Substitutions in a minibinder against a Nif11 domain-containing protein

The target was a Nif11 domain-containing protein from Synechococcales, or possibly one domain of it.

Target sequence: MGKKCTKYEKEKRILQFVQMLSKGAVNSELIRYAADEWGIGKRQAEDYLAEARQVVIDDVNHDRKVVVAEMVHMMKAVMKEGFRTGQLNSVIGAANTLSRVAKL

The starting binder was a helical minibinder of 94 residues: QSKEEEIAAIEEAIATAKAQHRQVLAKLEAILESVKQQAREAKEEEEDEEEEEEIEELEEIAEVIEEGEEDADEFFDEKIEELEEAKEEVEERQ

Predicted structure:
Amino acid sequence: MGKKCTKYEKEKRILQFVQMLSKGAVNSELIRYAADEWGIGKRQAEDYLAEARQVVIDDVNHDRKVVVAEMVHMMKAVMKEGFRTGQLNSVIGAANTLSRVAKL
Amino acid sequence: QSKEEEIAAIEEAIATAKAQHRQVLAKLEAILESVKQQAREAKEEEEDEEEEEEIEELEEIAEVIEEGEEDADEFFDEKIEELEEAKEEVEERQ
């Protein structure tokens, strides 16, 4: 018997799929799990799966942004230290690295 | 070492520092122009959120490099000032 599903409950179900995907669950396992645990059909389970995959994609894009921000911060620190110590090759090297970071 | 030889050595160091300053700025400016060109190309292709984020990242990088040009000015101005003070001390020595 299908349960009435709130927006909050739907979000929890999608996050459960994200967690199962991270552990290597295949589509058939997810569809069966949704039928057994939530009483929903294949079409709705596939809709949840599509949303869960989008969450995974968004997480990867966020991780890229974090890495870029960290590299920019580090290269700025290298440039400051290079000027402080007179290591001008390090300054230029860091600036070159910065010019390549956005192409990642 | 004579007074004249000390002064000549300091003047050579000043000339070297000024040449290094110009060289560092030229390199930073070339890198900055490369970053600005990337930003212009991304703006011409701007059709989604991913390209807007790339533009913002490139603009932040440009700002860091521009700060580096300001820091180069400060570093070399201070170095040259110290050398000029050392030259004055030699010139005033009995």
């Amino acid at each position: 018997m299908g349960k009435k599903c709130t927006k909050y409950e739907k979000e929890k179900r999608i996050l459960q799929f994200v967690q199962m995907l991270s552990k290597g669950a295949v589509n058939s396992e997810l569809i069966r799990y949704a039928a057994d645990e939530w009483g929903i059909g294949k079409r709705q389970a596939e809709d949840y799966l599509a949303e869960a995959r989008q969450v995974v994609i968004d997480d990867v894009n966020h991780d890229r942004k974090v890495v870029v921000a960290e590299m920019v911060h580090m290269m700025k620190a290298v440039m400051k230290e290079g000027f402080r110590t007179g290591q001008l090759n390090s300054v230029i090297g860091a600036a070159n690295t910065l010019s390549r970071v956005a192409k990642l | 070492q004579s007074k004249e030889e000390e002064i000549a050595a300091i003047e050579e160091a000043i000339a070297t520092a000024k040449a290094q300053h110009r060289q560092v700025l030229a390199k930073l400016e070339a890198i900055l122009e490369s970053v600005k060109q990337q930003a212009r190309e991304a703006k011409e292709e701007e059709e989604d959120e991913e390209e807007e984020e790339e533009i913002e990242e490139l603009e932040e990088i440009a700002e860091v490099i521009e700060e580096g040009e300001e820091d180069a000015d400060e570093f070399f101005d201070e170095k040259i000032e110290e050398l000029e003070e050392a030259k004055e001390e030699v010139e005033e020595r009995q």

The site on the target was mostly helical. It combined nonpolar residues (V68, V72, M79, F83, L88, I92, A95, L98, V101, A102 and L104) with basic ones (R64, K65, K76, K80 and K103), the polar N96 and S99, and a loop glycine, G86. In the starting design, binder helix 1 lay along the target from L88 to K103, while helix 2 ran from R64 and K65 to F83 and L88.

All structures and effects on binding were computed by a predictive model, and none was measured. Each variant was made from the running best, initially the starting design, and compared with it.

Variant 1. The model output for F75N was greatly impaired binding. On binder helix 2, F75 had rested against target F83, G86 and L88, and with asparagine there the binder could not be placed reliably. A small polar amide was probably a poor replacement for an aromatic ring on this nonpolar patch.

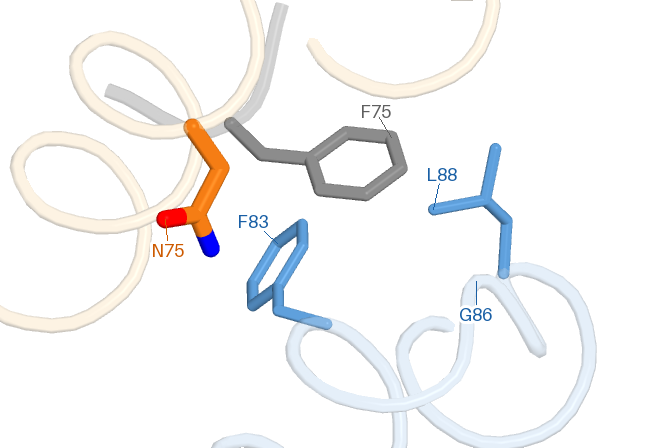
F75N laid onto the earlier design's pose, with the old side chain gray, the new one orange, and target F83, G86 and L88 blue. These views use one predicted model apiece and draw its polar contacts as dashes; some don't hold up in repeat predictions, and the text doesn't count them.

Variant 2. The I61L/I65V variant was predicted to bind far less strongly. In helix 2, I61 had packed against target V72 and L98, while I65 had grazed A95 and L98. No dependable complex emerged. Both substitutions preserved nonpolar character, suggesting that shape or size mattered, although their effects could not be separated.

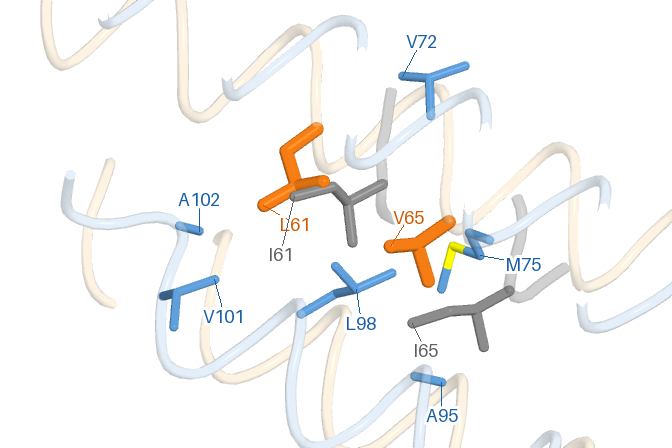
I61L and I65V with target V72, M75, A95, L98, V101 and A102.

Variant 3. Against the target, the I31N/G68F variant performed far worse in the model than the running best. Binder I31, on helix 1, had contacted target A95 and N96, and G68, on helix 2, had lain just within reach of M79 and F83. The binding mode became uncertain. Crowding by the new ring or burial of the polar asparagine could have been responsible.

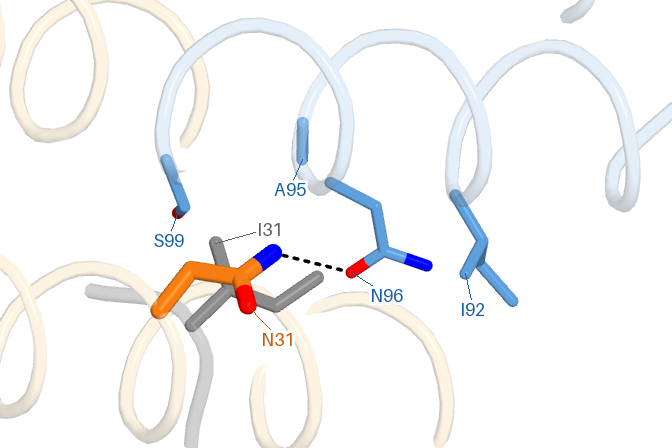
I31N with target I92, A95, N96 and S99.

Variant 4. For E54R with I65L, predicted affinity went up, and this variant became the running best. In helix 2, E54 had lacked a steady partner, whereas R54 lightly touched target A102. L65 packed against target A95 and L98, which I65 had only grazed.

Elsewhere, binder I31 gained contact with target S99, and I61 with V101 and A102. Binder L28 lost target I92, V35 lost S99, and Q38 lost its hydrogen bond to the S99 backbone. Leucine may have seated helix 2 more snugly, but neither substitution was tested alone.

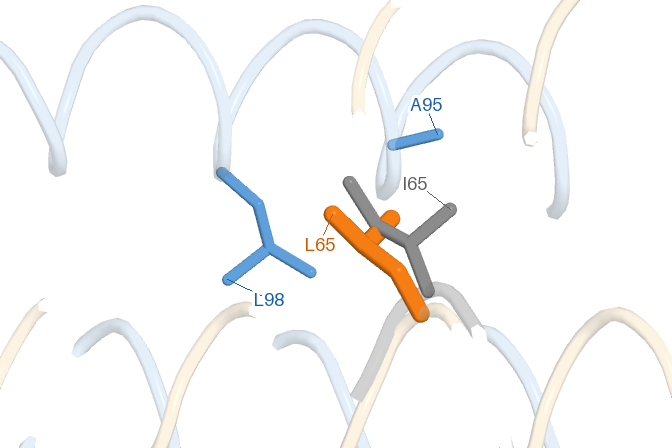
I65L with target A95 and L98.

Variant 5. For F75Y, the model indicated improved binding, and the substitution joined E54R and I65L in the running best. Tyrosine covered target F83, G86 and L88 just as phenylalanine had. It kept the aromatic ring and added a hydroxyl, but the unchanged contacts did not explain the gain.

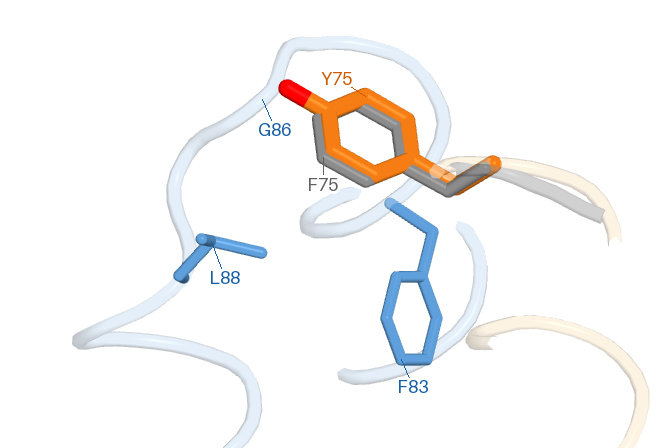
F75Y with target F83, G86 and L88.

Variant 6. The K27N/E51K variant was expected to bind about as strongly as the running best, and was not kept. On helix 1, N27 retained the contact of K27 with target I92 but lost its hydrogen bond to N96, which therefore seemed dispensable. Position 51, on helix 2, had no lasting target contact with either charge.

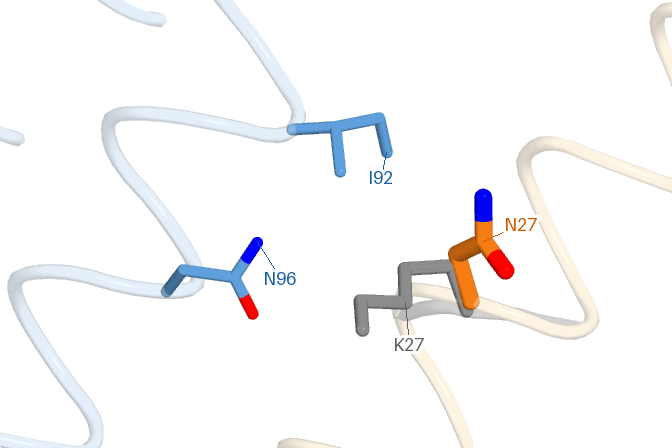
K27N with target I92 and N96.

Variant 7. The E53W/A72W variant fared far worse than the running best in the prediction. On helix 2, E53 had formed a salt bridge with target K65, and A72 had sat against F83. With both tryptophans present, the model found no convincing placement. A bulky ring may not have fitted where alanine had, though loss of the salt bridge could also have contributed.

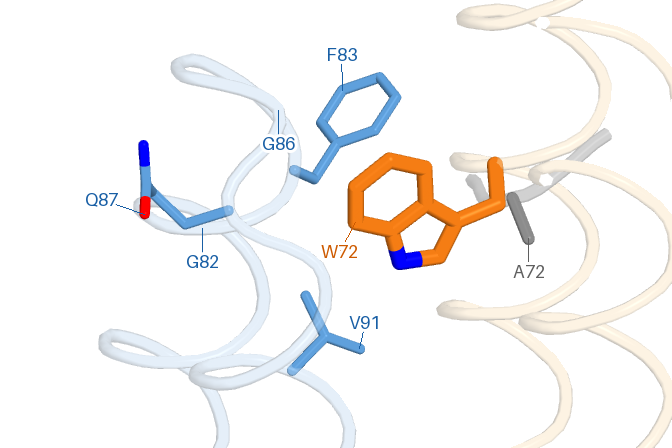
A72W with target G82, F83, G86, Q87 and V91.

Variant 8. With K18F, computed affinity stayed about level, and the running best was retained. Neither lysine nor phenylalanine at this helix 1 position made steady contact with the target, so the added nonpolar surface presumably had nothing to engage.

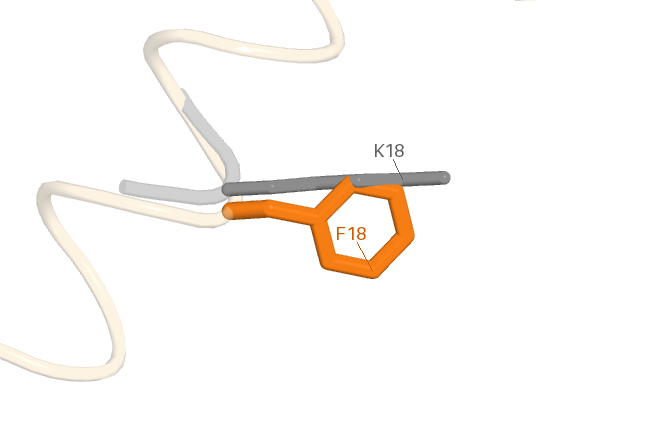
K18F, with no target residue near enough to be drawn.

Variant 9. Modelling of I31N with Q38T showed essentially unaltered binding, and the pair was not carried forward. Like isoleucine, N31 lay against target A95 and S99, and it added hydrogen bonds to N96 and S99. On the same helix, position 38 remained at the fringe of target A102 and K103. Binder V24 gained target L88 and V35 gained A102, but E60 lost V72, and R54 approached the like-charged R64.

This tolerance of asparagine pointed to G68F as the likelier problem in variant 3, although the surrounding sequence differed.

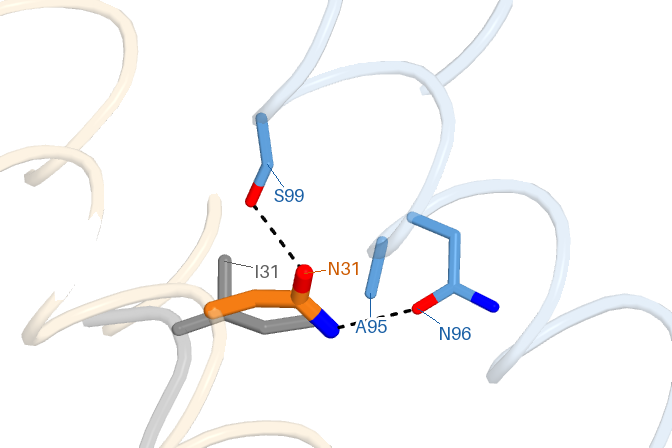
I31N with target A95, N96 and S99.

Variant 10. The E92A variant was predicted to bind about as strongly as the running best, which stood. Binder position 92, near the end of helix 2, had no persistent target contact as glutamate or alanine, probably explaining why its charge mattered little.

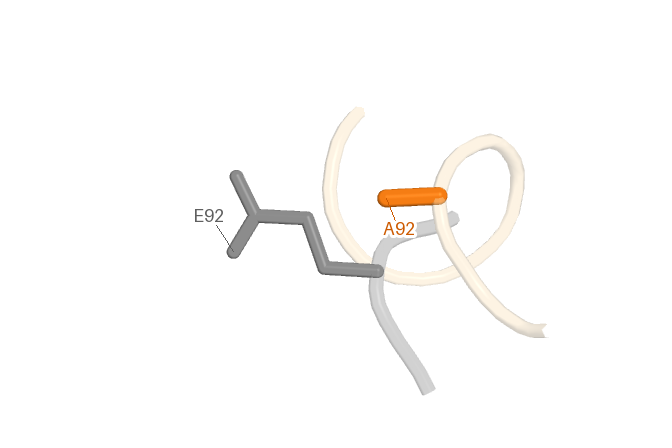
E92A, with no target residue near enough to be drawn.

Variant 11. In the model, the V64E/A72I variant performed far worse than the running best. On helix 2, V64 had packed against target K76 and L98, and A72 against F83. The variant had no reliable bound arrangement. Glutamate might have paired with K76, but burying its charge beside L98 could have been costly. Alternatively, isoleucine may have crowded F83, as suspected for tryptophan.

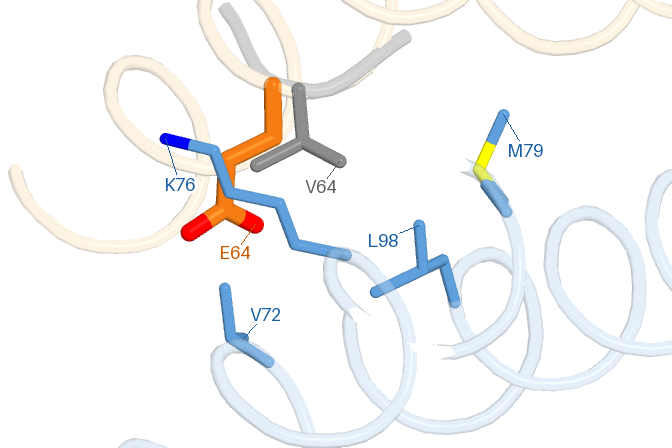
V64E laid onto the earlier design's pose, with target V72, K76, M79 and L98.

Variant 12. For G68A, predicted affinity was roughly flat, and glycine was retained. Glycine had made glancing contact with target M79 and F83, whereas alanine packed against M79. Binder I61 and V64 both lost target L98, so the added methyl group may have traded one area of packing for another.

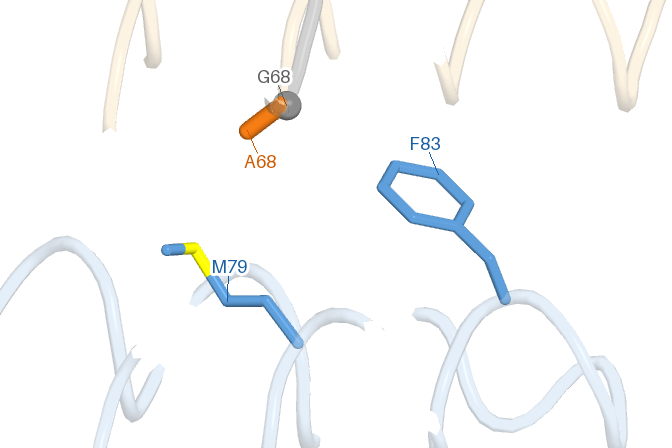
G68A with target M79 and F83.

Variant 13. The model returned essentially unchanged binding for E53D with E60D, and neither was adopted. Both substitutions shortened acidic side chains on helix 2. D53 kept the salt bridge to target K65 and also packed against it, while D60 lost the contact of E60 with V72. The extra reach of glutamate appeared unnecessary.

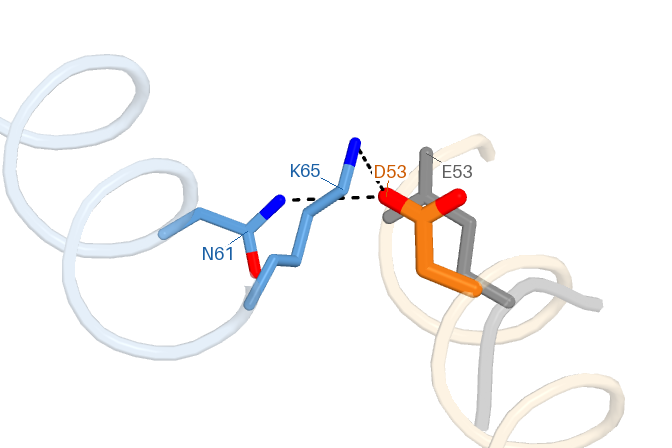
E53D with target N61 and K65.

Variant 14. The V24L variant was expected to bind about as tightly as the running best, and did not replace it. On helix 1, valine had only brushed target F83 and I92, whereas the longer leucine settled against both. The contacts did not reveal why this brought no clear benefit.

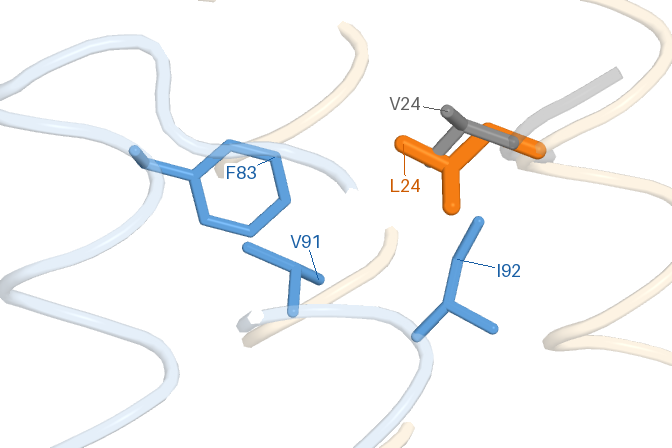
V24L with target F83, V91 and I92.

Variant 15. Against the target, the I31S/Q38E variant was computed to be on par with the running best, which was kept. S31 stayed against target A95 and hydrogen-bonded to its backbone, but lost the packing of isoleucine on S99. E38 leaned on target K103, which Q38 had only skimmed, without forming a salt bridge. Binder V24 gained target F83 and L88, V35 gained A102, and E60 lost V72. These changes may have offset one another.

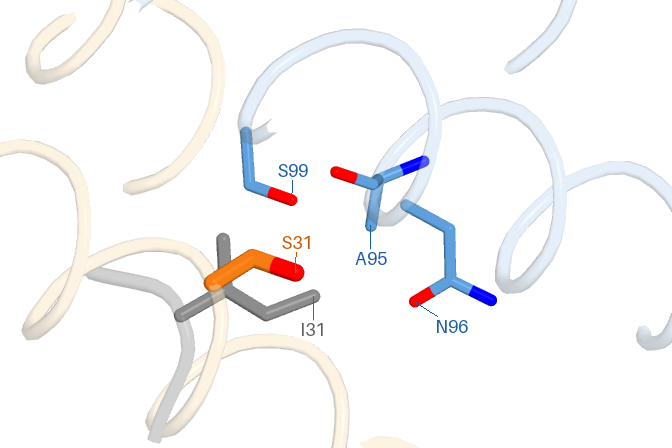
I31S with target A95, N96 and S99.

Variant 16. With I31P and R54K, modelled affinity held about steady, leaving the running best in place. P31 kept target A95 but lost S99. In the running best, R54 had hydrogen-bonded to the target backbone at A102; K54 did so at both A102 and L104, but lay near the positive R64. Binder L28 gained target I92 and S34 hydrogen-bonded to S99, while E60 lost V72 and I61 lost V101. Proline usually disturbs helices, so its tolerance suggested that this stretch of helix 1 was not critical.

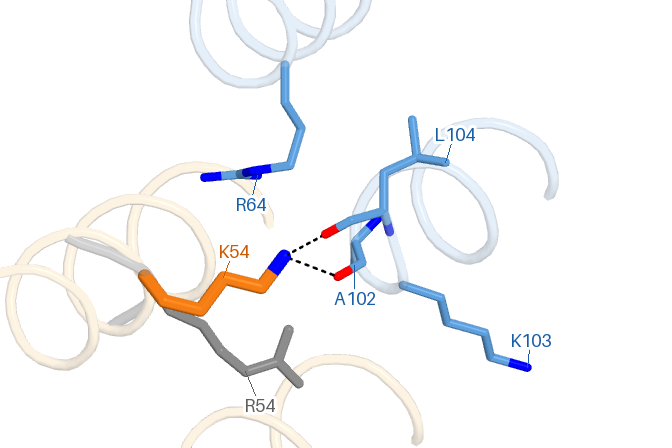
R54K with target R64, A102, K103 and L104.

Variant 17. The model output for Y75V was severely impaired binding. Tyrosine had spanned target F83, G86 and L88, whereas valine scarcely reached F83. Binder I31 also lost target S99, and L65 lost L98. New contacts of binder V24, L28 and V35 with target L88, I92 and S99, respectively, did not compensate. Together with F75N, this suggested that position 75 needed a large, probably aromatic, side chain and that nonpolar character alone was insufficient.

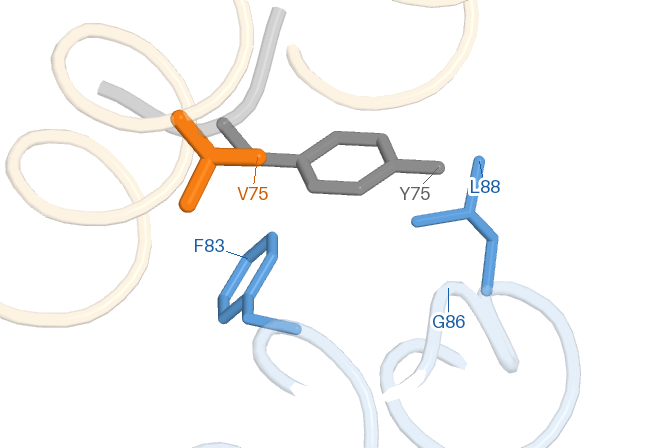
Y75V with target F83, G86 and L88.

Variant 18. The Q38M variant was predicted to bind about as strongly as the running best, and was not retained. Methionine packed against target A102 and K103, where glutamine had made only marginal contact. Packing at this edge of the site apparently added little.

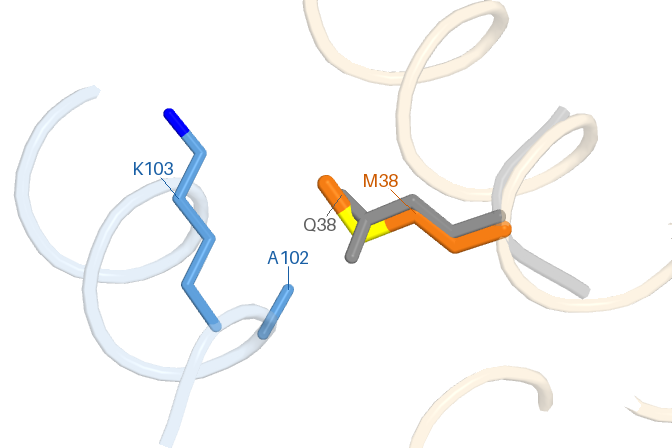
Q38M with target A102 and K103.

The best design overall was variant 5, which carried E54R, I65L and F75Y. It was predicted to bind better than the starting design, and its interface was modelled with confidence.

Final sequence: QSKEEEIAAIEEAIATAKAQHRQVLAKLEAILESVKQQAREAKEEEEDEEEEERIEELEEIAEVLEEGEEDADEYFDEKIEELEEAKEEVEERQ

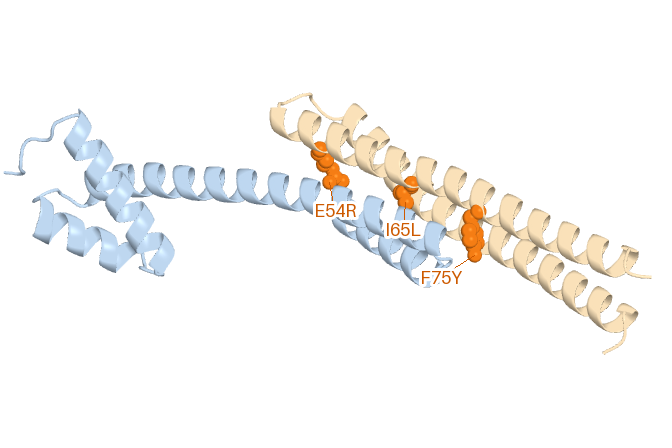
The final complex, with the target pale blue, the binder pale orange and the side chains that differ from the start as orange spheres.

Overall, the predictions favored a binder whose helix 2 carried the interface through closely fitted nonpolar side chains. The clearest preference was for an aromatic ring at binder position 75, with tyrosine ahead of phenylalanine, over target F83, G86 and L88. Binder I61, V64 and L65 covered the surface around target L98, flanked by L58 on A102 and F76 on L88. Leucine at 65 was favored jointly with arginine at 54. Small residues appeared to suit positions 68 and 72, facing target M79 and F83.

Acidic binder residues E53, E57, E67 and D71 paired with target K65, R64, K76 and K80, respectively, although only position 53 was varied, and it accepted aspartate. Helix 1 was more permissive: changes at 24, 27, 31 and 38 could be accommodated, but extra contacts there brought no clear predicted gain, nor did changes away from the interface.

The predictions argued against smaller side chains at 75, whether polar or nonpolar. Less certainly, because the evidence came from paired substitutions, they also disfavored bulk at 68 or 72, a charge at 64, and the combination of leucine at 61 with valine at 65.